The target was a putative RNase H-like HicB family nuclease from Alphaproteobacteria.

Target sequence: MLYYGILDGSGEVWGVRIPDLPGCHGGGATAAAAIADALTAAAEWIGDGEAPQPRPMVEVVALAEAGDVVVMVPVQRDAGL

Starting nanobody (VHH), numbered sequentially rather than by an antibody scheme: QVQLQESGGGLVQAGGSLRLSCAASGSISRIEMMGWYRQAPGKEREFVAGILRDGTTSYADSVKGRFTISRDNDTVYLQMNSLKPEDTAVYYCAALLLGIDDFILMYTYWGQGTQVTVSS

In silico complex, binder last:
Amino acid sequence: MLYYGILDGSGEVWGVRIPDLPGCHGGGATAAAAIADALTAAAEWIGDGEAPQPRPMVEVVALAEAGDVVVMVPVQRDAGL
Amino acid sequence: QVQLQESGGGLVQAGGSLRLSCAASGSISRIEMMGWYRQAPGKEREFVAGILRDGTTSYADSVKGRFTISRDNDTVYLQMNSLKPEDTAVYYCAALLLGIDDFILMYTYWGQGTQVTVSS
């Protein structure tokens, strides 16, 4: 499953939100740390549940503000979940 | 790095046509996609049409068959035919650039917007 997240922040305060996973957030002191945290948060958000269908990238871009970065958030799933 | 300037908006009667233009300047060689988004008052911004570096186009269902996106070098056009009052919005040009060292990142650039008003 490939979700698209929105990375925002500056200096030492960074966050990633994933519109298809409501309430799923990653954070960190760098963009890279926030992205890594978001990957973990997405896997935990889904857990053993049914993964929501990702919306297309172009629809996630509509939610981005000036200065935001759209990021790829791949989430691996077991077959048969 | 990338500046986007929209033009071509205006007032038109329903059933009419308009052609929007978006000129990109700056680091344009890294643009992977250019596209058009629109926002009506009190509504969320929505995707309208996009064109990839390889020429692949995509459209929102609400505009398919009426709108055509095209690209000539650093300028993207949106031909809007058979306009309806519900097409009334501010239209924004957008560009997505891949990150230099990290291709999972897509940097988003927006124009200032151009108003399209379709009267019934």

All structures and binding effects described here were computed, and would need to be confirmed by experiment.

As a result of the first substitution, L96I in the binder's CDR3, predicted affinity held about steady. Leucine had rested against M57 and V61 in a helical part of the target, and isoleucine met the same residues, while binder M106 gained a contact with target M72. The site appeared to accept either hydrophobic isomer. The starting design remained the parent, the best design so far and the basis of the next candidate.

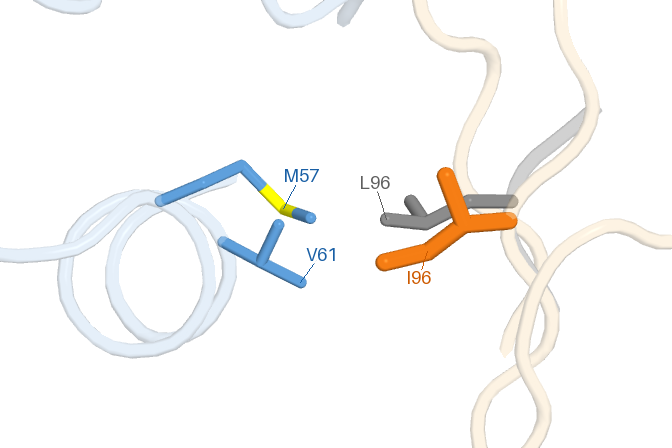
L96I is shown beside target M57 and V61, with the old side chain in gray, the new one in orange and target residues in blue. These views use one predicted model apiece and draw its polar contacts as dashes; the text follows the consensus of the predictions, so the two can differ.

With I104P, also in CDR3, the binder was expected to bind less tightly. Isoleucine had both touched M72, on a target strand, and formed a backbone-to-backbone hydrogen bond with it. Proline preserved the packing but not the bond. Its lack of an amide hydrogen makes it poorly suited to strand pairing, which probably explained the decline.

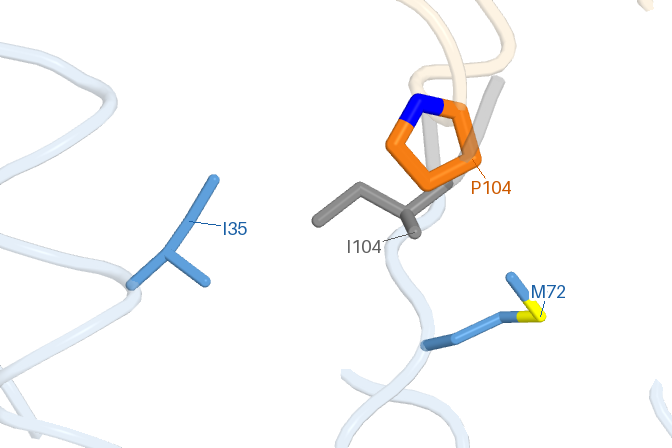
I104P is shown with target I35 and M72.

Under the Y107M variant, interaction with the target was predicted to be disfavoured. This CDR3 tyrosine had lain against V69 of the target strand, whereas methionine only grazed it. A flexible chain may have covered the valine less effectively than the broad ring, and the substitution was dropped.

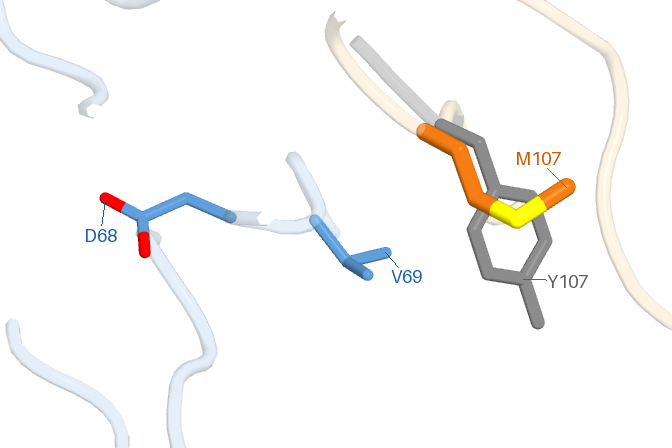
Y107M is shown with target D68 and V69.

As a result of L96Y, computed affinity fell sharply. No reliable bound arrangement emerged, so there were no new contacts to compare with those of leucine. The space against target M57 and V61, which had accommodated isoleucine, was plausibly unsuited to a large ring with a polar tip. The parent kept L96.

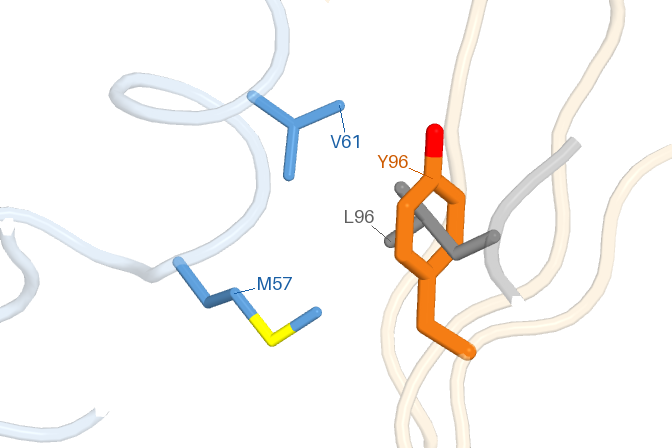
L96Y is shown with target M57 and V61.

The next candidate carried T108Q in CDR3 and was expected to bind less tightly. Glutamine, like threonine, hydrogen-bonded to the backbone of target D68, and binder M106 gained a contact with target M72. These contacts did not explain the loss, although a longer, more flexible side chain may have been costlier to hold in place. Threonine was retained.

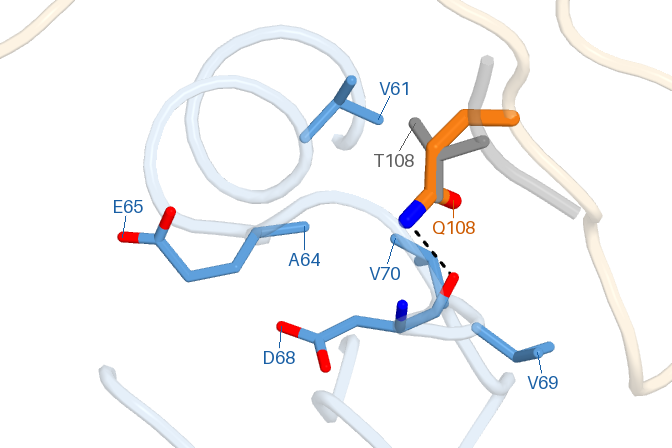
T108Q is shown among target V61, A64, E65, D68, V69 and V70.

When L96M and I104D were combined, the modelled interaction was disfavoured. Methionine at 96 still touched target V61 but exchanged M57 for V70. Aspartate at 104 stayed against target M72 without the backbone hydrogen bond, and binder T108 lost its bond to target D68. Looser attachment along the strand was a likely cause, though neither substitution could be blamed individually, and neither was kept.

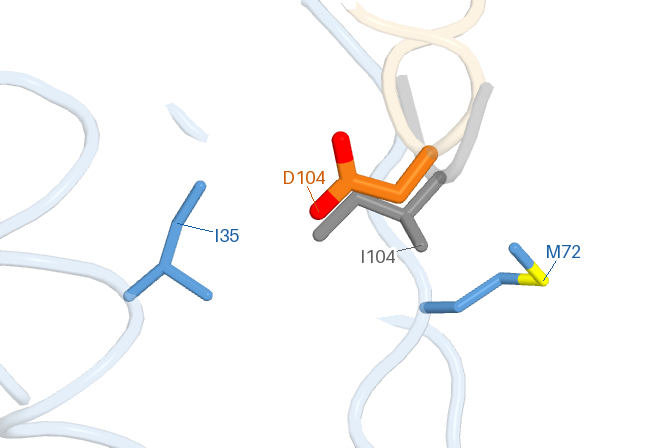
I104D is shown with target I35 and M72.

As a result of I104R, predicted affinity increased. Arginine made the same backbone hydrogen bond and packing contact with target M72 as isoleucine, so the contacts gave no reason for the gain. Its aliphatic stem can stand in for a hydrophobic side chain, and its positive charge may have suited a target that is acidic overall. This candidate became the parent.

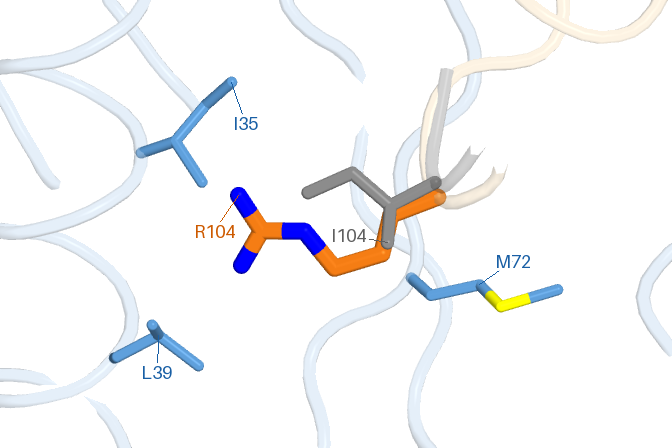
I104R is shown with target I35, L39 and M72.

With L105Y and Y107F added to the new parent, the binder was expected to bind less tightly. Leucine at 105 had contacted target V69 and V71, and tyrosine reached L7, A31 and I35 as well. Phenylalanine at 107 remained on target V69. Elsewhere, binder M33 met target V58, but binder T108 lost its hydrogen bond to target D68. Wider contact evidently did not ensure a better fit, and the pair was discarded without its effects being separated.

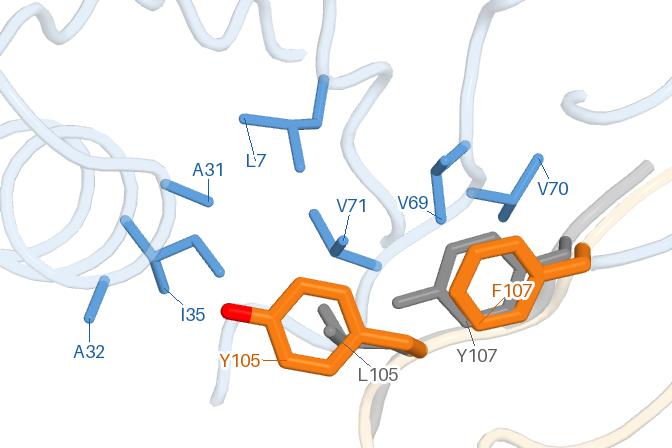
L105Y and Y107F are shown with target residues including L7, A31, I35, V69 and V71.

Under the T108Y variant, binding was predicted to be strongly disfavoured. Tyrosine gave up the hydrogen bond to target D68 and made only glancing contact with V61 and V70. The binder also moved on the target: its framework residue Y37 lost a hydrogen bond to the V58 backbone and its packing against V58 and V61, while its M33 met both valines and its F47 reached V61. The ring was probably too bulky for the original arrangement, and the parent was unchanged.

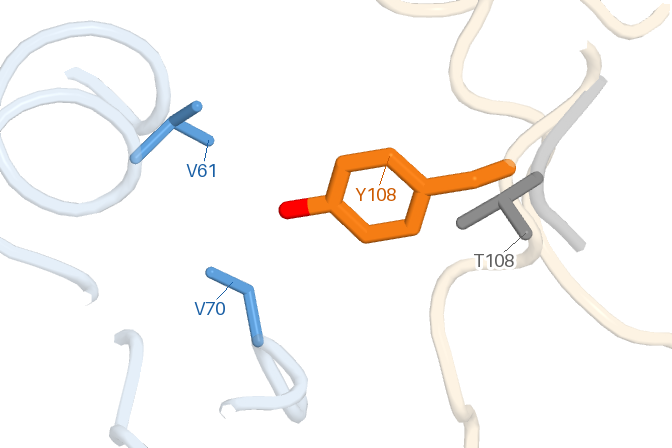
T108Y is shown with target V61 and V70, with the old binder superimposed on the new pose.

Following M106L, computed affinity stayed much the same. Leucine preserved this CDR3 position's backbone hydrogen bond with target V70 and its packing against M57 and V70. The contact with target Y4 disappeared, while binder M33 gained one with target V58. A hydrophobic residue of similar size seemed an adequate replacement, but without a clear advantage it was not carried forward.

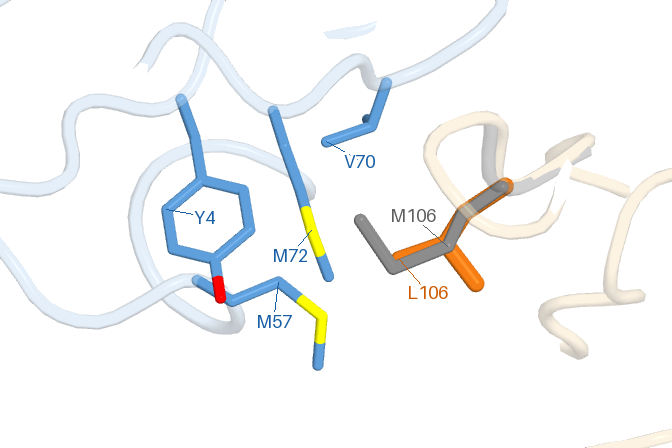
M106L is shown with target Y4, M57, V70 and M72.

With Y107L, the binder was expected to hold the target less tightly. Leucine scarcely reached target V69, and a new contact between binder M33 and target V58 did not compensate. The result echoed Y107M and suggested that hydrophobicity alone was insufficient at 107 if the side chain failed to cover V69. Tyrosine stayed in the parent.

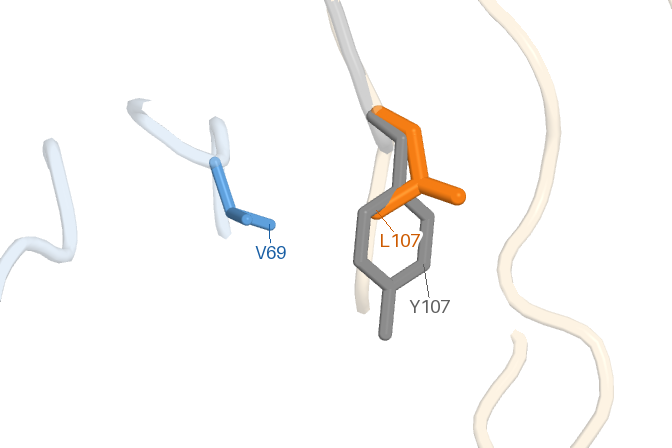
Y107L is shown with target V69.

Under the T108V variant, the modelled interaction was favoured. Valine has nearly the shape of threonine, with a methyl group in place of the hydroxyl, and it traded the hydrogen bond to target D68 for nonpolar contact with V61. Binder M33 also met target V58, and framework W110 formed a hydrogen bond to the backbone of target A64. Given the results for glutamine and tyrosine, the site appeared to prefer a compact, nonpolar residue. This candidate, carrying I104R and T108V, became the parent.

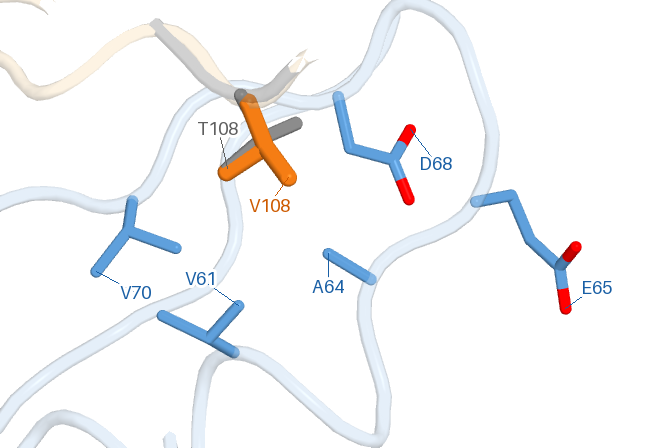
T108V is shown among target V61, A64, E65, D68 and V70.

As a result of R104I and M106V together, predicted affinity decreased. Position 104 still touched target M72, position 106 still touched target M57 and V70, and both kept their backbone hydrogen bonds, leaving the decline unexplained by contacts. Reversing the earlier I104R gain probably contributed, but the effect of the shorter valine could not be isolated. Neither substitution was adopted.

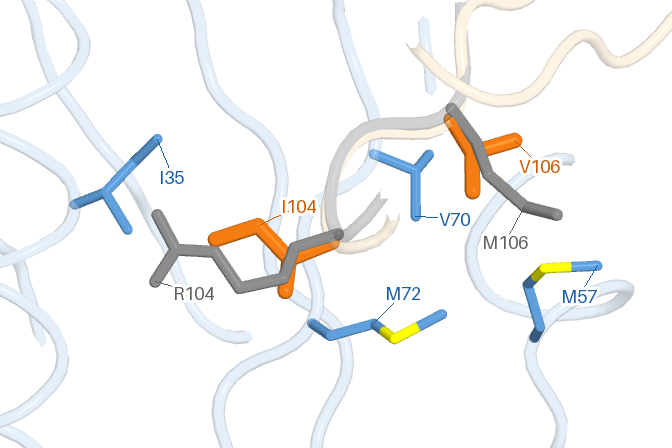
R104I and M106V are shown with target I35, M57, V70 and M72.

With M106L, now made in the parent containing V108, the binder was expected to bind about as tightly as before. Methionine no longer contacted target Y4 in this background, and leucine reproduced both its packing against target M57 and V70 and its backbone bond with V70. The two residues again appeared interchangeable, and methionine was retained.

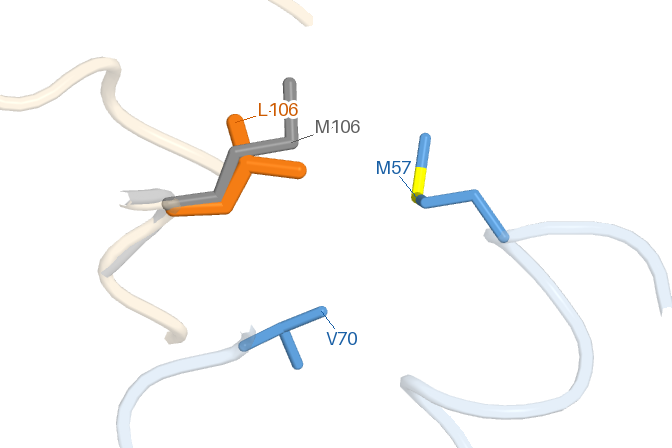
M106L is shown with target M57 and V70.

Under the M106A variant, interaction with the target was computed to be disfavoured. The backbone hydrogen bond with target V70 survived, but alanine lost the side-chain contacts with M57 and V70. Set beside the tolerance for leucine, this implied that hydrophobic bulk at 106 added something beyond backbone pairing. The candidate was set aside.

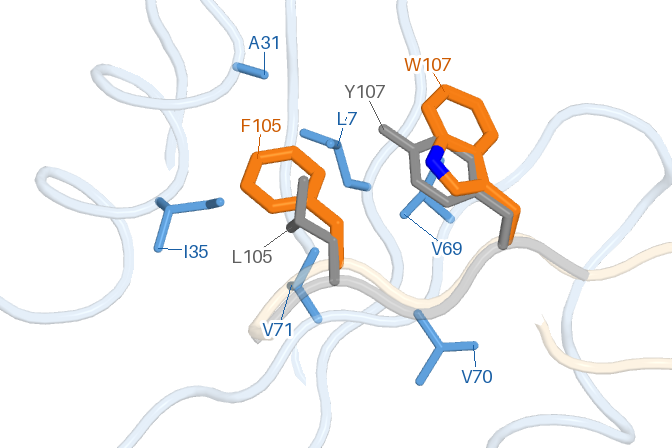
M106A is shown with target M57 and V70.

After R53K in CDR2, predicted affinity was essentially unchanged. Neither arginine nor lysine made persistent contact with the target, and the exchange conserved the positive charge, so it presumably altered little that the target encountered. The parent kept R53.

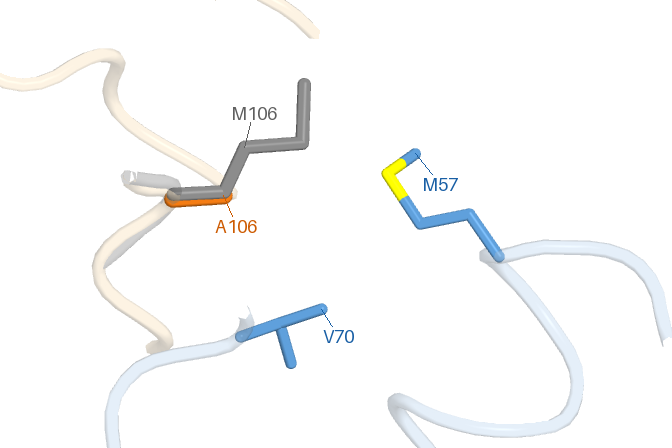
R53K is shown with no target residue near enough to be drawn.

With M33Y in CDR1 and Y107R in CDR3, the binder was expected to bind more tightly. Methionine at 33 had touched target V58, and tyrosine covered M57 as well. Arginine at 107 maintained the contact with target V69, while also lying against G67 and hydrogen-bonding to its backbone. Binder V108 left target V61 but formed backbone hydrogen bonds with G67 and D68, and binder W110 gained contact with target A66. Broader coverage of the helix and longer pairing along the strand could each have helped, but neither substitution was tested alone. Both were carried forward.

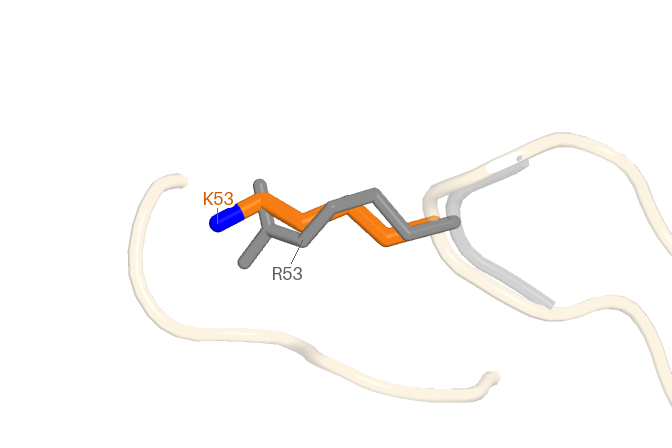

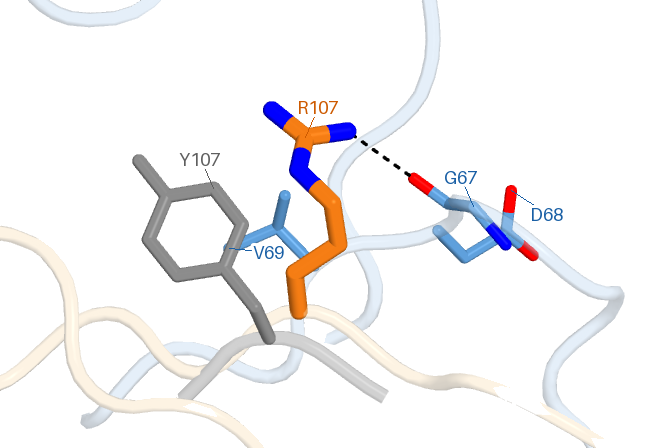

Y107R is shown with target G67, D68 and V69.

That candidate was the best overall. It differed from the starting nanobody by M33Y, I104R, Y107R and T108V, and was predicted to be a far better binder, with a confidently modelled interface.

Final sequence: QVQLQESGGGLVQAGGSLRLSCAASGSISRIEYMGWYRQAPGKEREFVAGILRDGTTSYADSVKGRFTISRDNDTVYLQMNSLKPEDTAVYYCAALLLGIDDFRLMRVYWGQGTQVTVSS

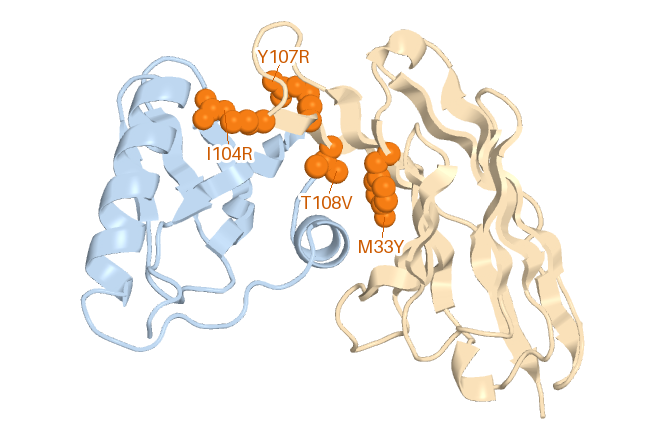
The whole final complex is shown with the target in pale blue, the binder in pale orange and the side chains that differ from the start as orange spheres.

Taken together, the predictions favoured a binder whose CDR3 paired with the target strand from G67 to M72, through the backbones of residues 104, 106 and 108, while other side chains covered the neighbouring hydrophobic helix. In the final model, binder Y33, Y37, F47, L96 and W110 shared the helical surface formed by target M57, V58, V61 and A62. Framework Y37, R45 and W110 also supplied hydrogen bonds to the target backbone, although no framework position was varied.

Along the strand, the predictions preferred a residue at 104 that preserved the backbone bond to target M72, with arginine the best of those tried. Position 106 suited a medium-sized hydrophobic side chain such as methionine or leucine, and 108 a compact, nonpolar valine. Position 107 appeared to need a side chain that covered target V69, as tyrosine and arginine did. Against the helix, leucine or isoleucine served at 96, while tyrosine at 33 was supported only in combination with arginine at 107.

The predictions weighed most heavily against tyrosine at 96 or 108 and against the pairing of F105 with W107. They also disfavoured proline at 104, alanine at 106, methionine or leucine at 107, glutamine at 108, and the combinations of M96 with D104 and Y105 with F107, leaving leucine the best-supported residue at 105. In general, they rewarded side chains that fitted the available space and preserved or extended the backbone pairing, whereas added bulk and wider contact alone did not ensure a better design.